Student: The target is a DUF4280 domain-containing protein from Actinomycetes, and the site is a patch of strands and loops.

Target: MPAVLTTGASIGCGHGGTVRLQPGQRTALVAGAAVLARGDLEGKPITNCGQTGPGFVPCTLVASVTGGASVTLRVGGRPALLATVTGLTNGNPPGVLTVLDPGQTSLSAT

Starting nanobody: EVQLVESGGGLVQPGRSLTLSCAASGFTFEYAAMGWYRQAPGKQRELVALIFDGIIFYADSVKGRFTISRDNAKNSIYLQMNSLRPEDTALYYCAKSYEDGPFDLSAEYAYWGQGTQVTVSS

Predicted structure:
Amino acid sequence: MPAVLTTGASIGCGHGGTVRLQPGQRTALVAGAAVLARGDLEGKPITNCGQTGPGFVPCTLVASVTGGASVTLRVGGRPALLATVTGLTNGNPPGVLTVLDPGQTSLSAT
Amino acid sequence: EVQLVESGGGLVQPGRSLTLSCAASGFTFEYAAMGWYRQAPGKQRELVALIFDGIIFYADSVKGRFTISRDNAKNSIYLQMNSLRPEDTALYYCAKSYEDGPFDLSAEYAYWGQGTQVTVSS
Repeated sequence: MPAVLTTGASIGCGHGGTVRLQPGQRTALVAGAAVLARGDLEGKPITNCGQTGPGFVPCTLVASVTGGASVTLRVGGRPALLATVTGLTNGNPPGVLTVLDPGQTSLSAT
Repeated sequence: EVQLVESGGGLVQPGRSLTLSCAASGFTFEYAAMGWYRQAPGKQRELVALIFDGIIFYADSVKGRFTISRDNAKNSIYLQMNSLRPEDTALYYCAKSYEDGPFDLSAEYAYWGQGTQVTVSS
């Protein structure tokens, strides 16, 4: 079962950049960090994207989230996000979100 | 009406053990996702352990020391707390999500008991 994502996670753009995570809520904590839920990644900044050469546009924000919402766990009525999260960035070519580290492994779900 | 009643808290010395109980009524107990949370002074409420549909979770800070269990005949869940540390001092709450099925980790989407105090001190 995939791990539940928290603000302690590392989520990359696929080009060396990382998403700057912010909590959408602060009442549900795991390992001292807020659980991420559906809606928490869209629009979040990406820093240090390595897609910078001629003809490229670096990733600067999360454009869409396309999967990885839990069917068994919610946070404030919204599905929790799992290490299986998928999505696209605003880069050109677009980055594909990749969970590099879920930040905790004691809470997993489907 | 959902009712959750915690008991078994107390003052204990470091390294000792306690068993917390939560007696439940007002819902179909066998299928309910339930959990234990704790809140230390000045801190936010945190998930300690979860039991649902044959799945058991533990916070990393308690893994290997705490054990959650369920007794369907007594409509109760338990938290066996071993090797207690001062950091485990908190008000411990039993929780059940509003809906059967998905467990909601947010405090505002759960039924709560009154809590039982655990104090670990010399």

Tutor: Every structure and binding outcome here is predicted by a model, not measured. Numbering is sequential along each chain. Mutations are in the nanobody, and the parent is the best design so far.

Student: Do Y to N at position 31 and F to R at position 57 leave binding better or worse? Y31 has no steady contact; F57 rests against target S106 and L107.

Tutor: Worse, by prediction. No reliable pose emerges, so contacts cannot explain why.

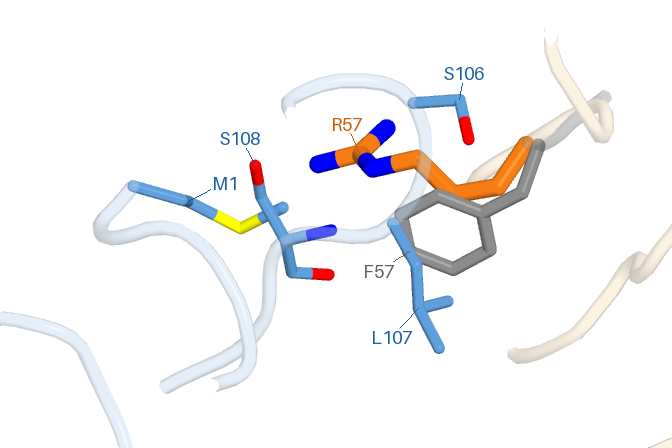
F to R at position 57, overlaid on the parent's pose near target S106 and L107, with old side chain gray, new orange and target blue. Throughout, dashed lines are the polar contacts of just the one model drawn; a bond that most other predictions lack is treated as absent in the text.

Student: Is a variant with I to M at position 55, D to Y at position 104 and L to W at position 105 worth synthesizing? I55 touches target M1, D104 hydrogen-bonds to target G76 and G77, and L105 contacts target V35 and V75.

Tutor: No, it is predicted to bind worse. Its placement is uncertain; the larger rings may not fit.

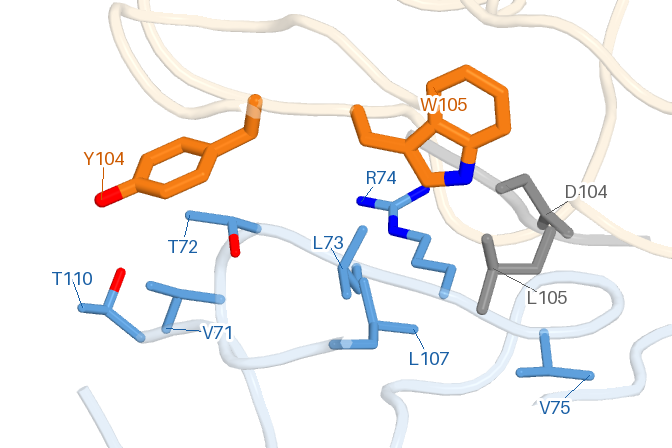
D to Y at position 104 and L to W at position 105, overlaid on the parent's pose near target L73 to V75.

Student: How do F to R at position 57 and Y to T at position 109 affect the favourability of binding? F57 meets target S106 and L107; Y109 meets target G76 and G77.

Tutor: It is computed to go down, with no dependable pose to interpret.

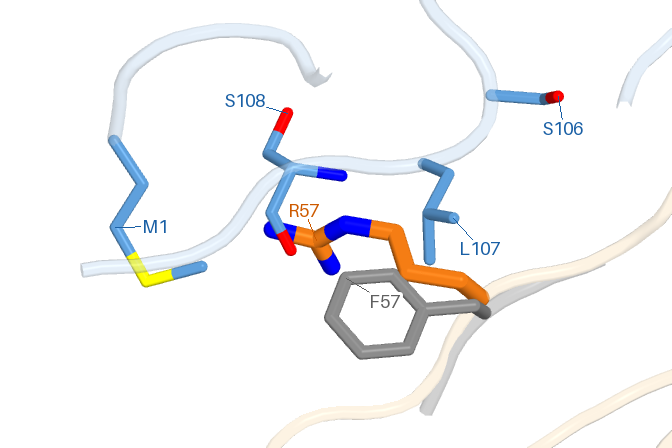
F to R at position 57, near target S106 and L107.

Student: Rank F to G at position 52 plus S to L at position 106 against the parent. F52 contacts target L73; the serine grazes target T27, V75 and G76.

Tutor: The variant is predicted to be far stronger and becomes the parent. L106 lies against target A28, V75 and G76, while binder G54 gains hydrogen bonds to target T72 and T110. Leucine may bury more surface, and glycine may let CDR2 settle closer, but their effects cannot be separated.

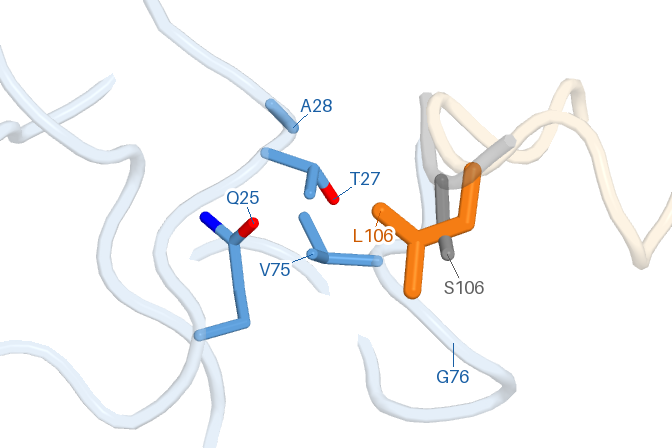
S to L at position 106, near target A28, V75 and G76.

Student: Would I to Q at position 56 and D to E at position 104 gain or lose affinity? I56 touches target M1 and bonds to target S108; D104 bonds to the backbone of target G76 and G77.

Tutor: Predicted affinity holds, and the parent stays. Q56 loses the M1 contact but keeps the backbone bond. E104 preserves aspartate's bonds, suggesting either carboxylate suits this glycine loop.

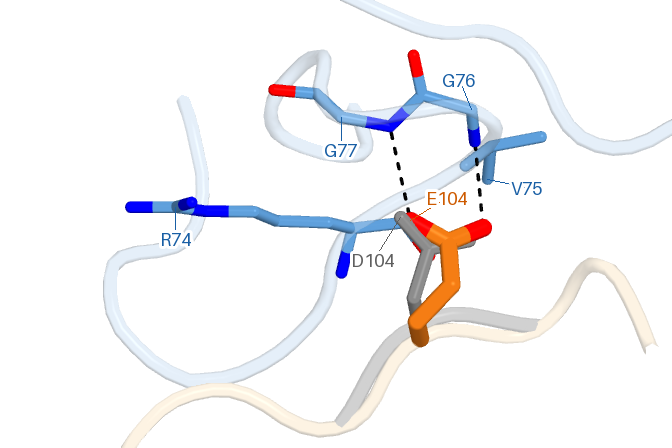
D to E at position 104, near target R74 to G77.

Student: I need at least the parent's affinity. Do G to A at position 54, F to Y at position 57 and P to A at position 102 clear that bar? G54 bonds to target T72 and T110, F57 contacts target S106 and L107, and P102 contacts target T72 and R74.

Tutor: No, the prediction falls short. Y57 and A102 keep those contacts, but A54 and I56 lose their hydrogen bonds. Perhaps even a methyl crowds position 54.

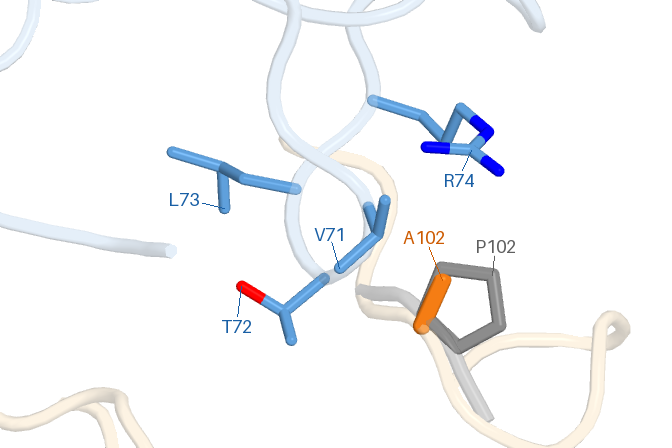
P to A at position 102, near target T72 and R74.

Student: Is binding better or worse with L to R at position 50, I to L at position 56 and F to S at position 57? L50 brushes target L73 and L107, I56 touches target M1, and F57 covers target S106 and L107.

Tutor: Worse, as modelled. R50 finds no steady partner, L56 leaves target M1, and S57 retains only target L107. Reduced hydrophobic packing may be responsible.

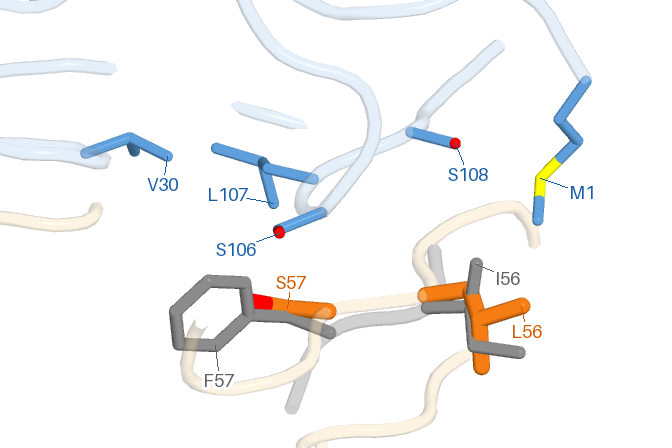
I to L at position 56 and F to S at position 57, near target M1 and L107.

Student: For tighter binding, should I synthesize D to Y at position 104 with L to F at position 105? D104 bonds to the target's glycine loop; L105 sits against target A28, V35 and L73.

Tutor: No, predicted binding is far worse, without a trustworthy pose. Losing the carboxylate, adding bulk, or both could explain it.

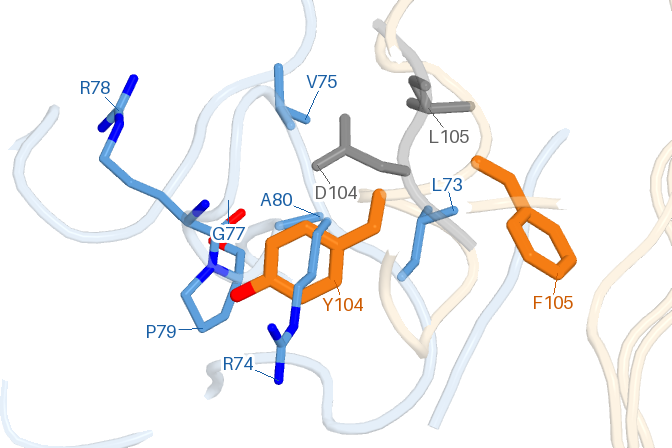
D to Y at position 104 and L to F at position 105, overlaid on the parent's pose near target L73 to V75.

Student: What happens to favourability with G to A at position 52, F to L at position 57 and F to Y at position 103? G52 lacks steady contacts, F57 touches target S106 and L107, and F103 touches target L73.

Tutor: It falls in the prediction. L57 keeps its partners, but Y103 slips off target L73, and binder E99 loses its salt bridge to target R74. Either loss might contribute.

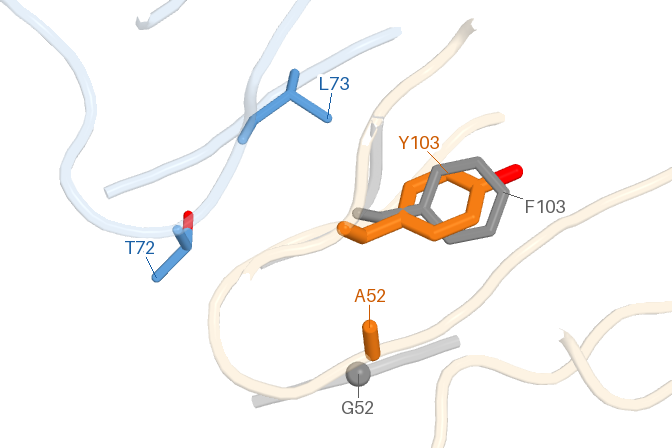
G to A at position 52 and F to Y at position 103, near target T72 and L73.

Student: How does F to R at position 57 with L to F at position 106 rank? F57 contacts target S106 and L107; L106 contacts target A28, V75 and G76.

Tutor: It is modelled as stronger and becomes the parent. R57 hydrogen-bonds to the backbone of target L29, F106 additionally reaches target Q25 and T27, and binder Y58 gains a backbone bond to target S106. Arginine appears in two earlier, poorer variants, so its value may depend on context.

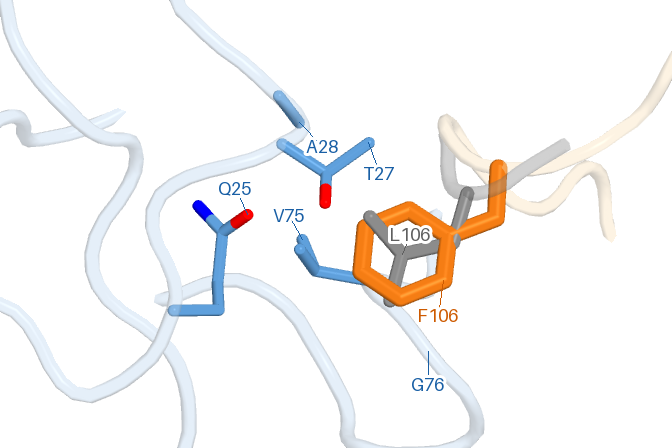
L to F at position 106, near target Q25, T27 and A28.

Student: Assess G to P at position 54 with F to Q at position 103. G54 bonds to target T72 and T110; F103 touches target L73 and pairs its backbone with target T72 and R74.

Tutor: A large affinity loss is expected, and the pose is unresolved. Proline lacks an amide hydrogen and restricts the backbone, which could disrupt bonding; glutamine also sacrifices hydrophobic surface.

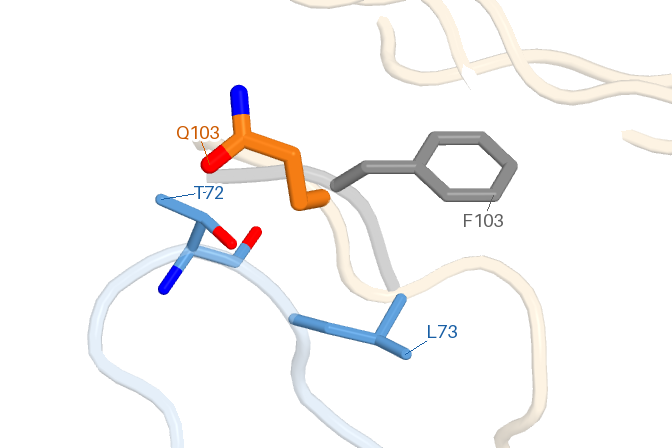
F to Q at position 103, near target T72 and L73.

Student: Do G to L at position 54, F to E at position 103 and F to Q at position 106 at least match the parent? G54 and F103 have those same partners; F106 spans target Q25, T27, A28, V75 and G76.

Tutor: No, predicted binding falls far short, with no credible pose. Crowding at 54 and polar replacements for both rings are plausible causes.

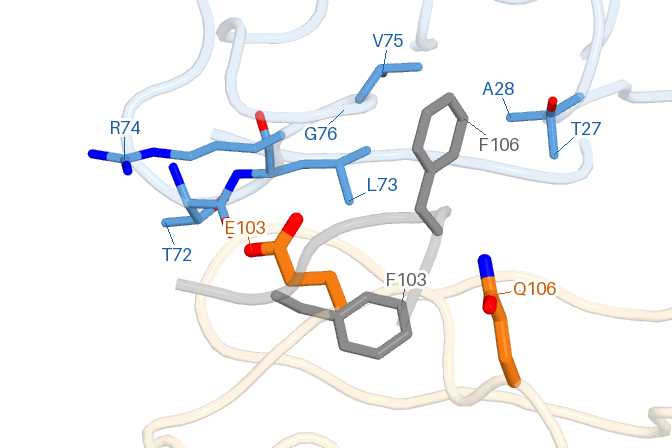
F to E at position 103 and F to Q at position 106, overlaid on the parent's pose near target A28 and L73.

Student: Do Y to T at position 58, P to Y at position 102 and F to W at position 103 help or hurt? Y58 bonds to target S106, P102 skims target T72 and R74, and F103 contacts target T72 to R74.

Tutor: They hurt predicted binding. These contacts survive and Y102 packs more closely, but binder I55 leaves target L73 and R57 loses its hydrogen bond. The changes may displace CDR2.

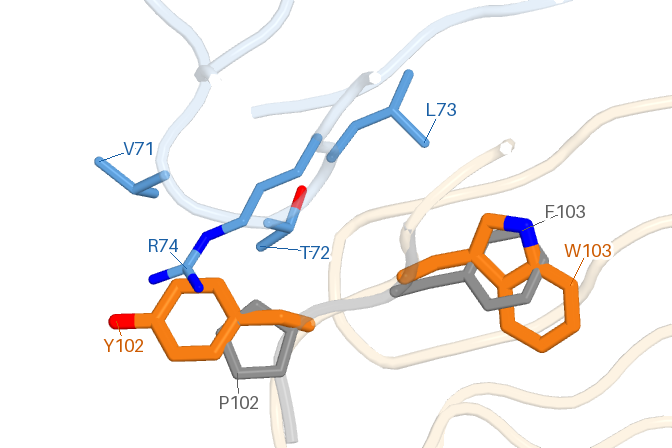
P to Y at position 102 and F to W at position 103, near target T72 to R74.

Student: Is Y to F at position 58 with L to F at position 105 worth making? Y58 bonds to target S106; L105 nestles among target A28, V35, L73, V75 and L107.

Tutor: No, it is expected to bind far worse. F58 keeps the backbone bond, while F105 trades target V35 and L73 for V30, and binder R57 loses its hydrogen bond. This hydrophobic patch probably fits leucine better than a ring.

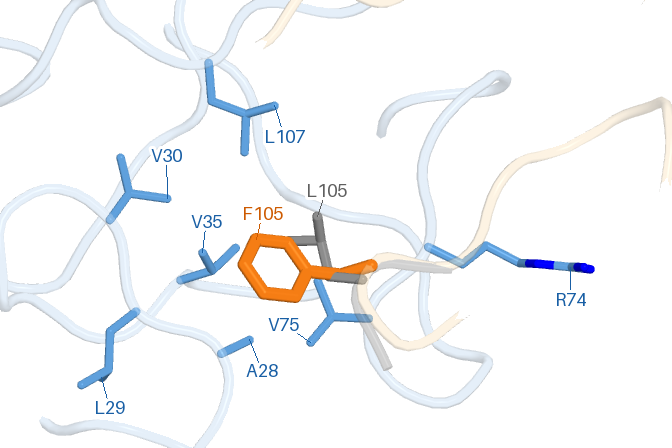
L to F at position 105, near target A28, V30 and V35.

Student: How does favourability respond to I to L at position 56 and Y to P at position 58? I56 touches target M1; Y58 pairs its backbone with target S106.

Tutor: Computed favourability drops. L56 loses that contact, and P58 loses the pairing, possibly because proline cannot donate a backbone hydrogen bond.

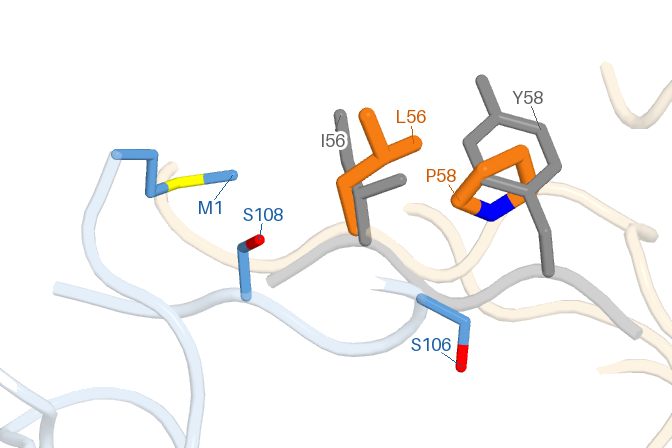
I to L at position 56 and Y to P at position 58, near target M1 and S106.

Student: Rank Y to D at position 98, F to L at position 106 and Y to F at position 109 against the parent. Neither tyrosine has steady contacts; F106 covers target Q25, T27, A28, V75 and G76.

Tutor: The variant is predicted to be stronger and becomes the parent. D98 and F109 have no steady partners, and L106 retains only target T27, A28 and G76, so contacts do not explain the gain.

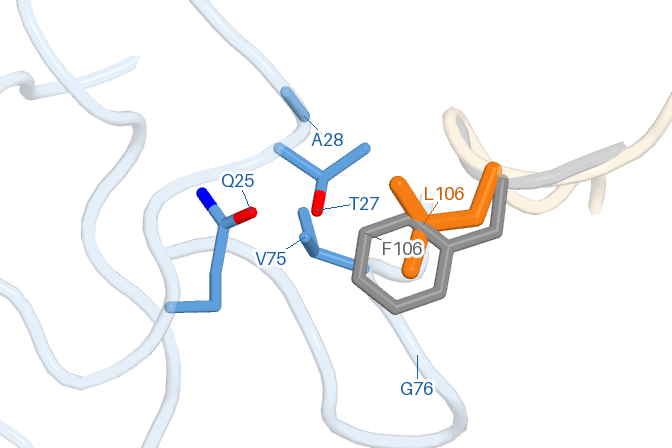
F to L at position 106, near target T27, A28 and G76.

Student: Would P to I at position 102 and F to I at position 103 gain or lose affinity? P102 touches target R74; F103 makes backbone bonds to target T72 and R74.

Tutor: A large loss is predicted, although those contacts persist. Binder G54 loses its bond to target T72, and L105 leaves target L107. Perhaps adjacent beta-branched residues distort CDR3.

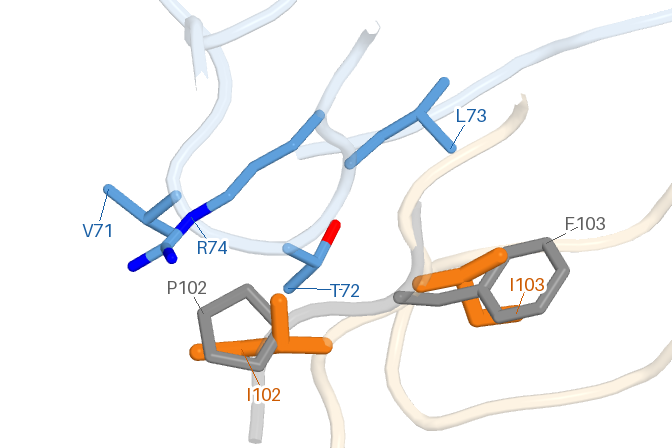
P to I at position 102 and F to I at position 103, near target T72 to R74.

Student: Which design is best overall?

Tutor: The current parent, carrying G52, R57, D98, L106 and F109, is predicted to bind far better than the start.

Its sequence: EVQLVESGGGLVQPGRSLTLSCAASGFTFEYAAMGWYRQAPGKQRELVALIGDGIIRYADSVKGRFTISRDNAKNSIYLQMNSLRPEDTALYYCAKSDEDGPFDLLAEFAYWGQGTQVTVSS

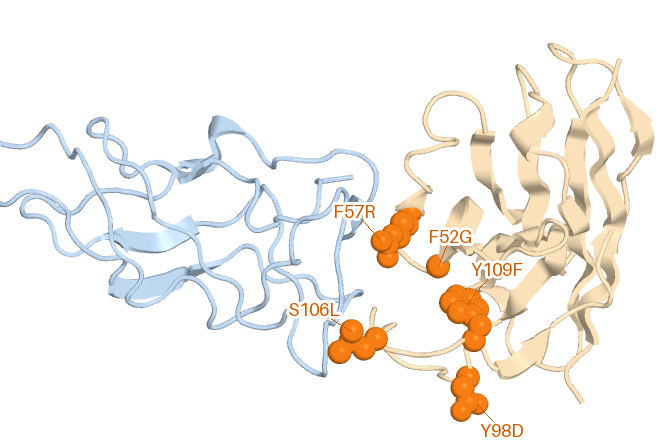
The final complex, with target pale blue, binder pale orange and side chains differing from the start as orange spheres.

Student: What does this target want from a binder?

Tutor: The predictions favor backbone pairing along two stretches: binder 54, 56 and 58 with target T110, S108 and S106, and binder 103 and 105 with target T72 and R74.

In CDR2, they favor glycines at 52 and 54 and, in that setting, arginine at 57 reaching target L29. In CDR3, they favor P102 and F103, an acid at 104 for the target's glycine loop, leucine at 105 for its hydrophobic patch, and leucine or phenylalanine at 106.

Because the mutations come in groups, individual preferences remain inferences. Still, the predictions argue against side chains at 54, proline at 58, polar replacements at 103, and aromatic rings at 104 or 105.